A tryptophan on a strand of ferrous iron transport protein A, a small bacterial protein, marks the site where an antibody Fv is modelled to sit. Around it lie further strands, the N-terminus, short helices and a loop bearing an aspartate. All structures and binding outcomes here are computer predictions, not measurements.

Target sequence: MVLPLSHMNPGESARIVWIASDPGFKQHLNNLGVCPQEILTCIQNSPRHSMSAYHIRSLTIALRRESANEIFAEILSSRPN

Starting design: VH: EVQLQESGPSLVKPSQTLSLTCSVTGDSITSGFSSWIRKFPGNKLEYMGYIGRSGSTNYHPSLKSRISITRDTSKNQYYLQLNSVTTEDTATYYCARGQLEYWGQGTSVTVSS VL: DIVLTQSPATLSVTPGDSVSLSCRASQSVSELLHWYQQKSHESPRLLIKYATLLESGIPSRFSGSGSGTDFTLSINSVETEDFGMYFCQQFFSDVYTFGGGTKLEIK

Structure prediction before any mutation:
């Protein structure tokens, strides 16, 4: 199942399939190593879901919901505790 | 509630520039994509392009030499300019926001002598 | 450009029938495909996001399925307000494209 990052729950991992962000922001994400085929894990969603933290490679990044809505990934782990 | 309203001329002469405005209320145009789509006679839809959150643009390759999408964040408006129009540019033009959840009413534009 | 081919071009049904509308992509678009409805004299209305996710406020009789190149919009028990045009749209590439549409009309 492919969904935007903003739909991820903490503890879920996903493989990035496509980044539909505008060219300027897509370049910014690429510079951070946020690219198709990379795997990330959702660490935390803010109480209002306006921000989310993700672990990718050895980095932790924070994305606003608007940005997370534009990055699409295949969920690899959907097992909550 | 997010609302979009297109405005501009309904008739444009060949070789002129088509200029349209999309006025947005209920959301900031810097929070998502601001798109232009057109519907040709015969119900064919074409995604013309967008201006994104960063202010960078992405245009349909067939239009990239003639199209410009810009915005004025202080007015919460964004704009379409299409240069050197021909009768083949006759269409209903829509503005749309985000992942196309919100659409304007559409404005009919005829390109004719 | 990724071409989206919708079939049938026209589908004539009686209210209460269940129907399926097809959208086929010329190459894989993963699940990055939306479905829209456009009634006469109205703007397009988003129905289904990401191939399968029902948009908020859309009746549950609408559903979407498929991935890759073959996608289906299903309407379980068509109502009179459902007649009109249906379009698919992909956003897997830098050049977004729409299908040619399916007209759903009363038999």
């Amino acid at each position: 199942m492919v969904l935007p990052l903003s739909h991820m729950n903490p503890g879920e991992s996903a493989r990035i399939v496509w980044i539909a962000s505008d060219p300027g922001f897509k370049q910014h994400l690429n510079n951070l190593g946020v690219c198709p085929q990379e795997i990330l894990t959702c660490i935390q969603n803010s109480p209002r879901h306006s921000m989310s933290a993700y672990h990718i490679r050895s980095l932790t990044i924070a994305l606003r919901r608007e940005s997370a809505n534009e990055i699409f990934a295949e969920i690899l782990s959907s097992r909550p505790n | 509630e997010v609302q979009l309203q297109e405005s501009g001329p309904s008739l444009v002469k060949p070789s002129q520039t088509l200029s349209l405005t999309c006025s947005v209320t209920g959301d900031s145009i810097t929070s998502g994509f601001s798109s232009w789509i057109r519907k040709f006679p015969g119900n064919k839809l074409e995604y013309m392009g967008y201006i994104g959150r960063s202010g960078s643009t992405n245009y349909h390759p067939s239009l990239k030499s003639r199209i410009s999408i810009t915005r004025d964040t202080s007015k919460n408006q964004y704009y379409l300019q299409l240069n050197s129009v021909t009768t083949e540019d006759t269409a209903t033009y829509y503005c749309a926001r985000g992942q196309l959840e919100y659409w304007g009413q559409g404005t009919s534009v005829t390109v004719s002598s | 450009d990724i071409v989206l081919t919708q079939s049938p071009a026209t589908l004539s049904v009686t209210p209460g029938d269940s129907v399926s509308l097809s959208c086929r992509a010329s190459q894989s678009v993963s699940e990055l495909l939306h479905w829209y409805q456009q009634k006469s004299h109205e703007s397009p209305r988003l129905l289904i996001k990401y191939a399968t996710l029902l948009e908020s406020g859309i009746p549950s009789r609408f559903s979407g399925s498929g991935s890759g190149t073959d996608f289906t919009l299903s309407i379980n028990s068509v109502e009179t307000e459902d007649f009109g045009m249906y379009f698919c749209q992909q956003f897997f590439s830098d050049v977004y494209t729409f299908g040619g549409g399916t007209k759903l009309e009363i038999k």

Heavy-chain residues carry the prefix H:, light-chain residues L:, and target residues no prefix. Numbering is sequential along each chain. At the start, the heavy chain faces the loop from A20 to D22 and the helix holding E66, S67, N69 and E70. The light chain covers M1, V2, P4, the tryptophan W18 and F72. Each trial modifies the best design so far and is compared with it.

Problem. In the computational model, does H:G55S tighten or loosen the complex?

Solution. Neither; the modelled complex is about as tight as before. Neither glycine nor serine holds a steady contact from this CDR-H2 position. Nearby, H:R53 picks up F25 and H:S54 picks up G24, while H:N58 leaves P23. The starting design stays.

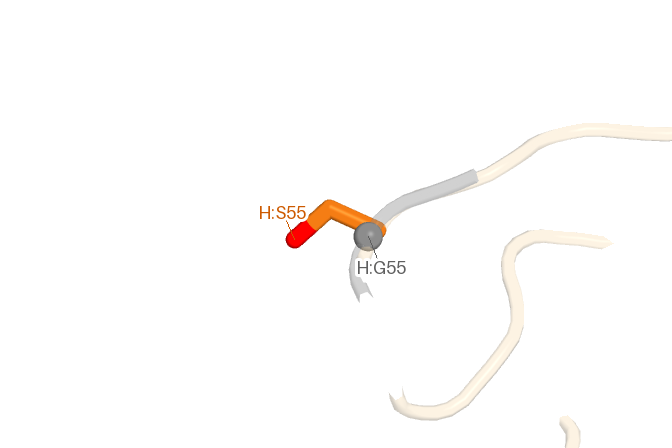
H:G55S, old residue in gray and new in orange, with no target residue (blue in these close-ups) near enough to draw. In every panel, a dashed line is a polar contact in that particular model; the text counts only contacts that most of the models share.

Problem. Is the binder predicted to bind better with H:Q99W + L:S30V?

Solution. No, far worse, and the pair is dropped. H:Q99 in CDR-H3 starts out hydrogen-bonded to the backbone of N69, and L:S30 in CDR-L1 only grazes V2 and V17. The variant has no reliable placement on the target, and this trial alone cannot say which substitution is responsible.

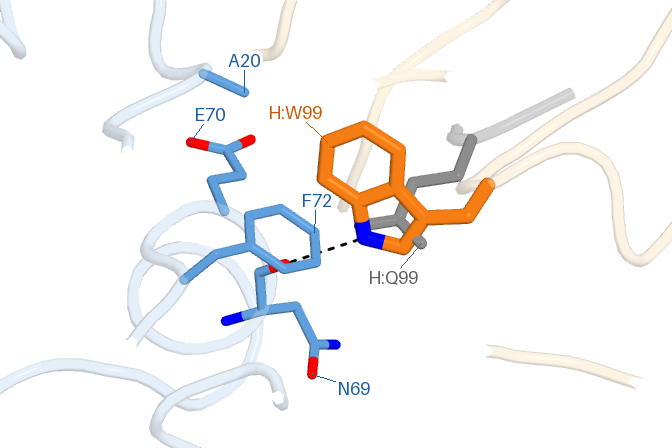
H:Q99W with A20, N69, E70 and F72.

Problem. Would H:S56R + L:L32R make a stronger or weaker predicted binder?

Solution. Much weaker, so neither is kept. H:S56 in CDR-H2 hydrogen-bonds to D22 and the G24 backbone and rests against P23. L:L32 in CDR-L1 lies against W18 and F72. With the arginines, the model finds no convincing arrangement. A long, charged side chain may suit neither a close polar fit nor an aromatic patch, but the effects are not separated.

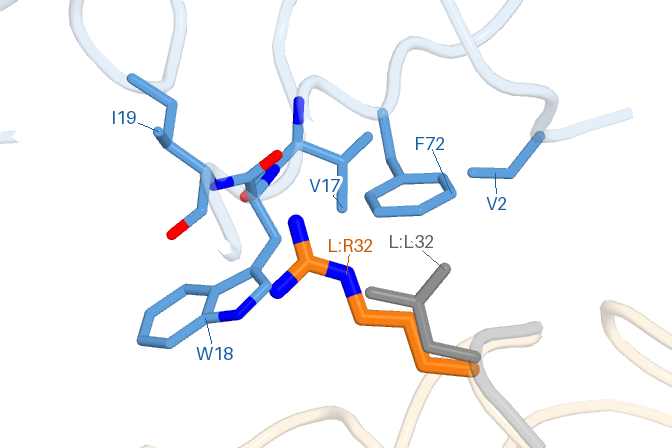
L:L32R overlaid on the earlier pose, with V2, V17, W18, I19 and F72.

Problem. Is predicted binding lost with H:S54Y?

Solution. Yes, it declines sharply, and the starting design stands. H:S54 in CDR-H2 hydrogen-bonds to D22 through both backbone and side chain, whereas the tyrosine variant cannot be placed with confidence. The loop as it stands, with these neighbours, may be unable to trade a small hydroxyl for a large ring.

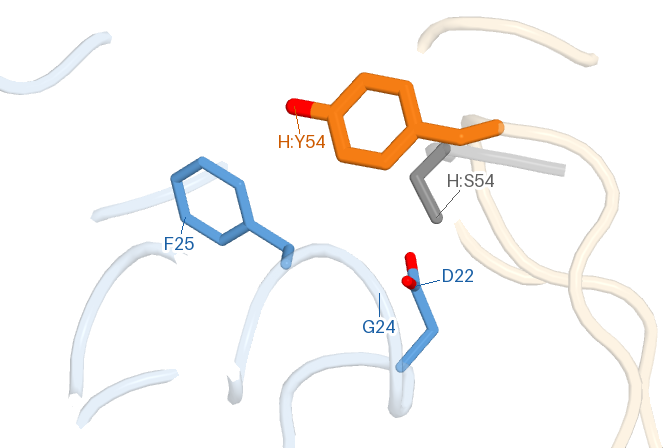
H:S54Y overlaid on the earlier pose, with D22, G24 and F25.

Problem. Should the L:S30V variant be expected to bind worse than the best design so far?

Solution. Yes, far worse, and it is discarded. The serine only brushes V2 and V17, yet valine leaves the binding mode uncertain. Such slight contacts do not explain the drop; perhaps a branched side chain disturbs CDR-L1. This substitution is enough to account for the earlier result with H:Q99W + L:S30V.

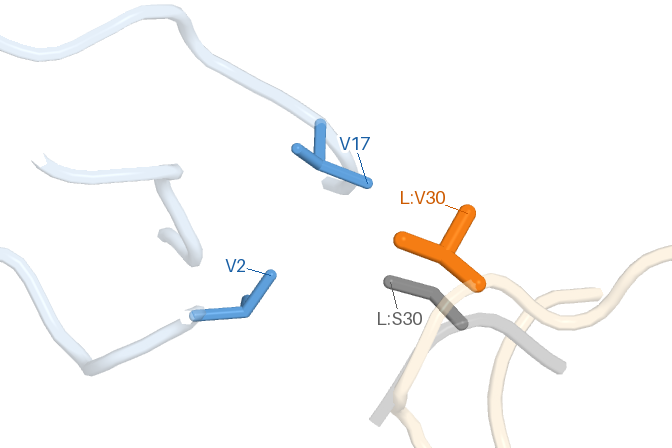
L:S30V with V2 and V17.

Problem. Does H:Q99W + L:S93R tighten or loosen the modelled complex?

Solution. It tightens the complex, and both are carried forward. H:W99 keeps the glutamine's hydrogen bond to the N69 backbone and adds packing against A20, E70 and F72. In CDR-L3, L:R93 lies against W18, which the serine only skimmed. L:Y50 also reaches L3 and H:S54 settles against D22, while H:F33 withdraws from A20, S21 and D22. Larger side chains plausibly cover more of the nonpolar surface, though the credit belongs to the pair.

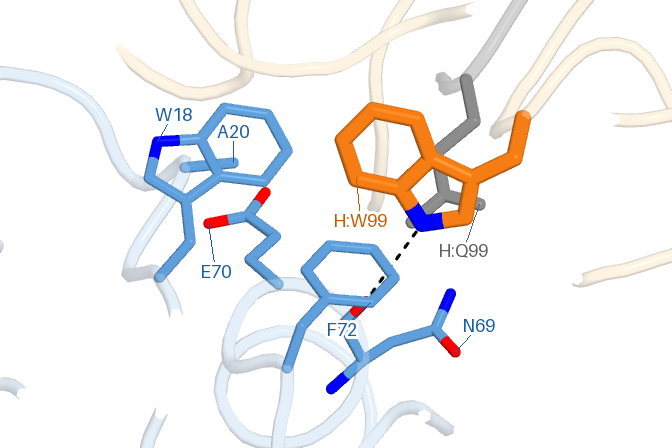
H:Q99W with W18, A20, N69, E70 and F72.

Problem. Does the model have the binder binding better with H:R53S + L:R93N?

Solution. No, far worse; both arginines stay. H:R53 in CDR-H2 forms a salt bridge with E70, hydrogen-bonds to S67, lies along E66 and binds D22 through its backbone. L:R93 leans on W18. No dependable pose emerges with the shorter residues. Serine lacks the reach and charge to serve the acidic helix, a likely cost, although L:R93N may contribute.

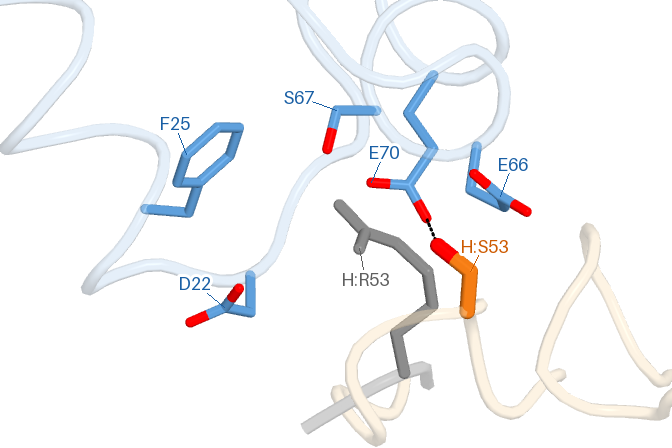
H:R53S with D22, F25, E66, S67 and E70.

Problem. With L:L32Y + L:R93Y, would you call the predicted binder stronger or weaker?

Solution. Weaker by a wide margin, and the pair is set aside. L:L32 and L:R93 both touch W18, and the leucine also meets F72. With tyrosines there, the model cannot settle on a complex. Aromatic rings often pair well, but these may crowd the space around W18.

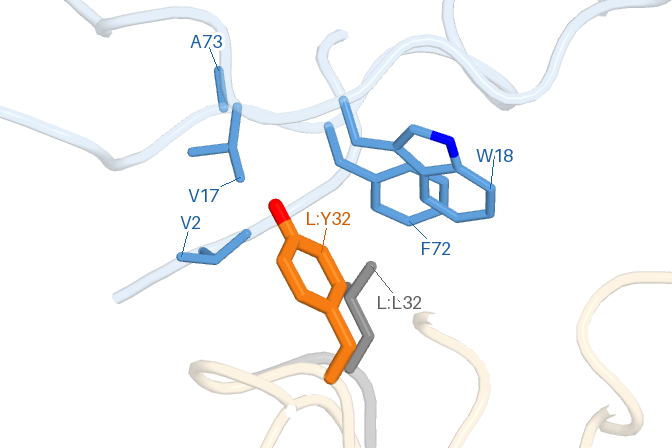
L:L32Y overlaid on the earlier pose, with V2, V17, W18, F72 and A73.

Problem. Is binding lost in the model with H:F33K?

Solution. No, it is gained, and H:K33 joins the best design so far. By now the phenylalanine in CDR-H1 rests only against E70. Lysine instead hydrogen-bonds to the backbone of A20, and H:R53 gains contact with F25. A flexible, positive donor probably suits this spot, between a backbone carbonyl and acidic side chains, better than a nonpolar ring does.

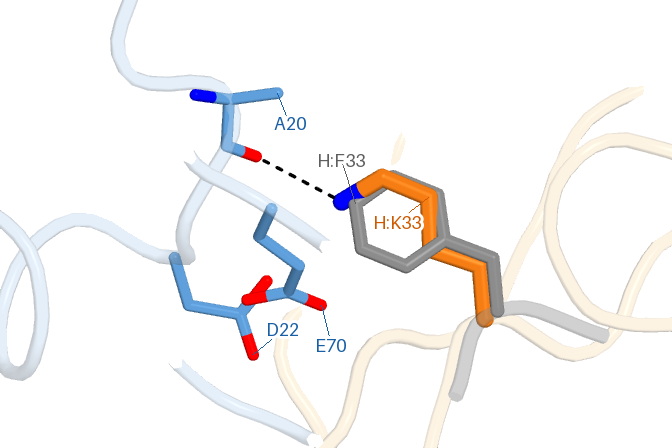
H:F33K with A20, D22 and E70.

Problem. Should H:S31N be expected to bind worse than the best design so far?

Solution. No, about the same, and it is not adopted. Serine and asparagine alike only graze E66 from CDR-H1. Exchanging small polar residues at the rim appears to matter little.

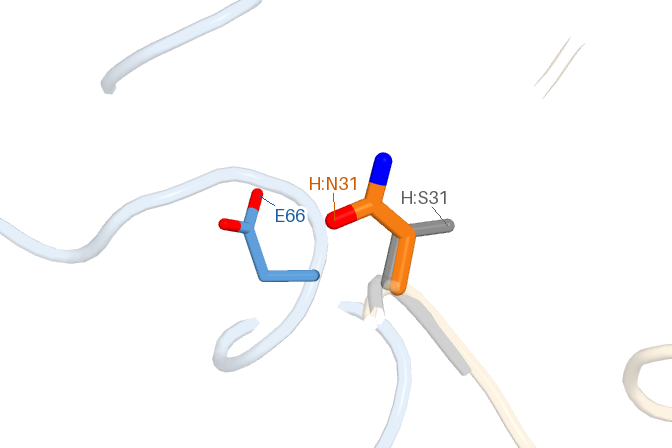
H:S31N with E66.

Problem. In the computed complex, does H:R53H + L:E31L + L:L32R tighten or loosen the fit?

Solution. It loosens the fit greatly, and none is kept. H:H53 preserves the contacts with D22, F25 and S67 but loses E66 and the E70 salt bridge, which H:K33 takes up. In CDR-L1, L:L31 gives up the glutamate's packing on M1 and V2 and its hydrogen bond to the V2 backbone. L:R32 keeps W18 but loses F72. Elsewhere, new contacts from H:Y50 and H:S56 come with losses at H:S54, L:Y50 and L:F92. Every substitution sheds something, so none can be singled out.

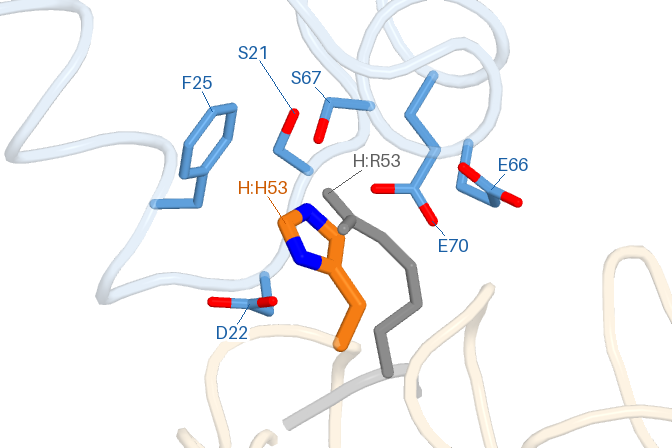
H:R53H with S21, D22, F25, E66, S67 and E70.

Problem. Is binding predicted to be better with H:S54Y + H:G55A + L:T52R?

Solution. Yes, better, and all three are carried forward. H:Y54 loses the serine's side-chain hydrogen bond but keeps the backbone one to D22, lies against that residue, and takes over F25 from H:R53. H:A55 and H:S56 now also bond to D22 through their backbones, forming the kind of cradle that suits a carboxylate. In CDR-L2, L:R52 rests on M1, which threonine hardly reached, and L:Y96 gains W18.

H:S54Y alone fared very badly in the starting design, so its effect depends on context. The neighbouring alanine may help shape the loop, but the substitutions adopted in between could matter too.

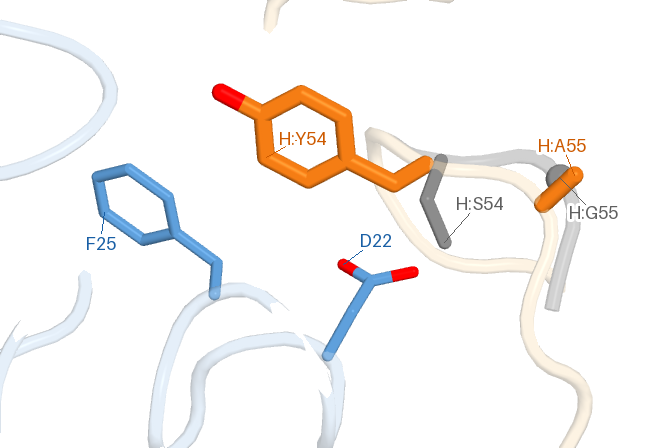
H:S54Y + H:G55A with D22 and F25.

Problem. If H:A55S is made, is the predicted binder stronger or weaker?

Solution. Neither; it is comparable, and alanine stays. Both residues bond to D22 through the backbone, so the added hydroxyl seems to have little to do.

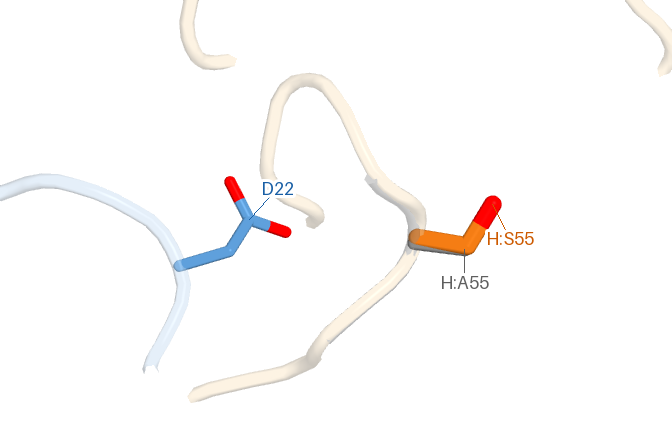
H:A55S with D22.

Problem. Is modelled binding lost with L:R93V?

Solution. Yes, it declines, so arginine remains. L:R93 now only brushes W18, and valine has no lasting contact at all. That small difference hardly explains the result. Arginine's charge or its effect on the shape of CDR-L3 may count.

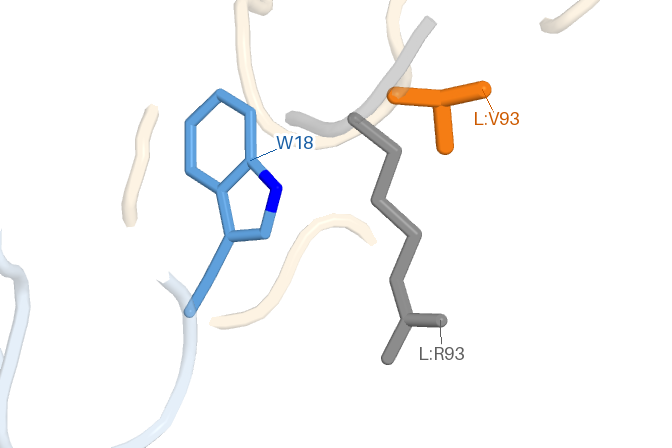
L:R93V with W18.

Problem. Is the L:F91S variant expected to bind worse than the best design so far?

Solution. Yes, far worse, and it is dropped. L:F91 in CDR-L3 sits against F72. With serine, the antibody adopts a different pose, in which the backbone of L:S91 hydrogen-bonds to R65. The phenyl ring probably helps seat the light chain on the aromatic patch.

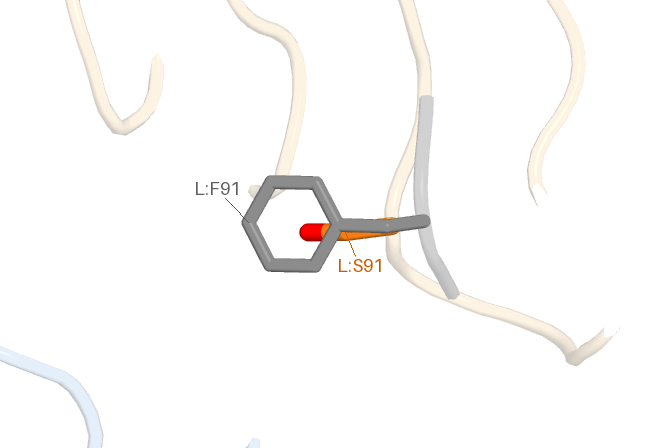
L:F91S with the old binder overlaid on the new pose and no target residue near enough to draw.

Problem. In the model, does H:K33R + L:E31I + L:R93W tighten or loosen the complex?

Solution. It loosens the complex, and the set is not retained. H:R33 keeps the lysine's hydrogen bond to the A20 backbone. L:I31 still covers M1 and V2 but cannot hydrogen-bond to the V2 backbone as glutamate does. L:W93 lies more fully against W18, which gains L:F91 and loses L:Y96. The missing bond or the removal of L:R93 could be the cost; the extra aromatic contact does not rescue the set.

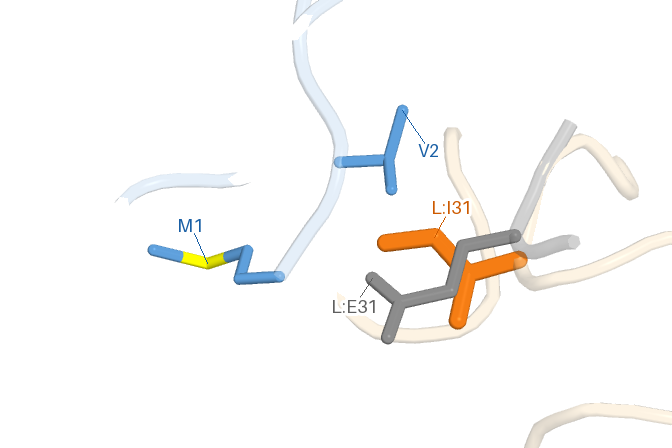
L:E31I with M1 and V2.

Problem. Should the binder bind better, by prediction, with H:G52L + H:S56G + L:F91Y?

Solution. No, far worse, and the best design so far is unchanged. H:L52 in CDR-H2 presses on D22, which glycine scarcely touched. H:G56 keeps its backbone bond to D22 but loses the serine's side-chain bond and packing. L:Y91 leaves F72 and only skims W18. The bonds from H:K33 to A20 and H:A55 to D22 also disappear, as does H:W99's contact with E70. Both the cradle and the aromatic patch seem disturbed, so the blame cannot be divided.

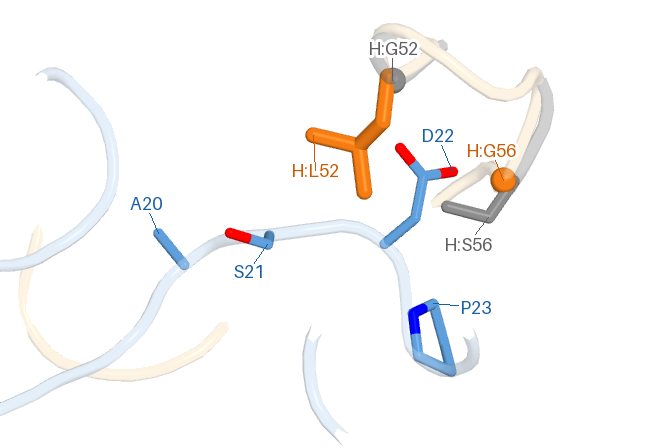
H:S56G + H:G52L with A20, S21, D22 and P23.

Problem. Would L:R52T + L:E55D give a stronger or weaker binder in the model?

Solution. Neither; it is comparable and is not adopted. Restoring threonine gives up most of the contact with M1, and position L:55 in CDR-L2 has no steady partner with either acid. This suggests that the earlier gain from H:S54Y + H:G55A + L:T52R comes mainly from the heavy-chain pair.

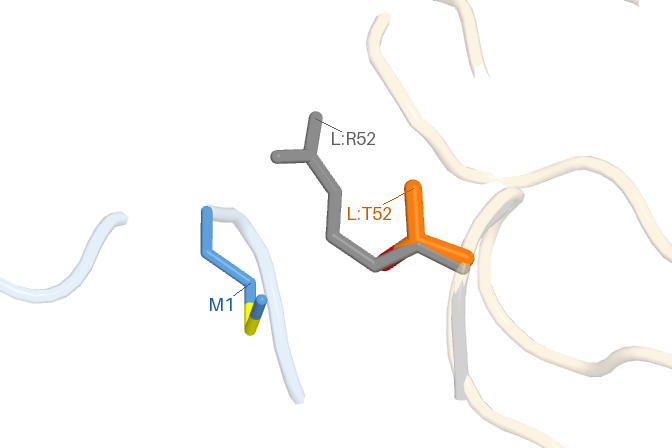
L:R52T with M1.

The best design overall carries H:F33K + H:S54Y + H:G55A + H:Q99W + L:T52R + L:S93R. It is predicted to bind far better than the start, with a confidently modelled interface.

Final design: VH: EVQLQESGPSLVKPSQTLSLTCSVTGDSITSGKSSWIRKFPGNKLEYMGYIGRYASTNYHPSLKSRISITRDTSKNQYYLQLNSVTTEDTATYYCARGWLEYWGQGTSVTVSS VL: DIVLTQSPATLSVTPGDSVSLSCRASQSVSELLHWYQQKSHESPRLLIKYARLLESGIPSRFSGSGSGTDFTLSINSVETEDFGMYFCQQFFRDVYTFGGGTKLEIK

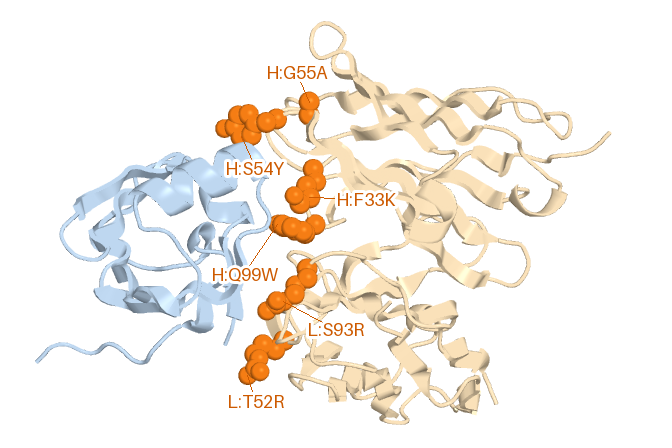
The whole final complex, target in pale blue and binder in pale orange, with side chains that differ from the start as orange spheres.

The predictions favor a binder that wraps D22 in backbone hydrogen bonds from H:53 to H:56, with a serine hydroxyl at H:56 and a small residue, alanine or serine, at H:55. Tyrosine at H:54 adds contact with F25, but is favored only in the later setting that includes H:A55. Beside the loop, they favor positive donors: lysine at H:33 for the A20 backbone, and arginine at H:53 for S67 and E70, despite the like charge of nearby R64.

The patch around W18 and F72 calls for fitted nonpolar side chains: H:W99, L:L32 and L:F91, flanked by L:Y50, L:F92 and L:Y96. At its edges, the predictions favor glutamate at L:31 for the V2 backbone and arginine at L:93. The substitutions tried at H:31, L:52 and L:55 make little difference.

The clearest things to avoid are valine at L:30 or L:93 and serine at L:91, each predicted to weaken binding on its own. Shortening H:R53, putting arginine or tyrosine at L:32, making L:31 nonpolar, and replacing H:G52 or H:S56 are also disfavored, though these are seen only in combinations.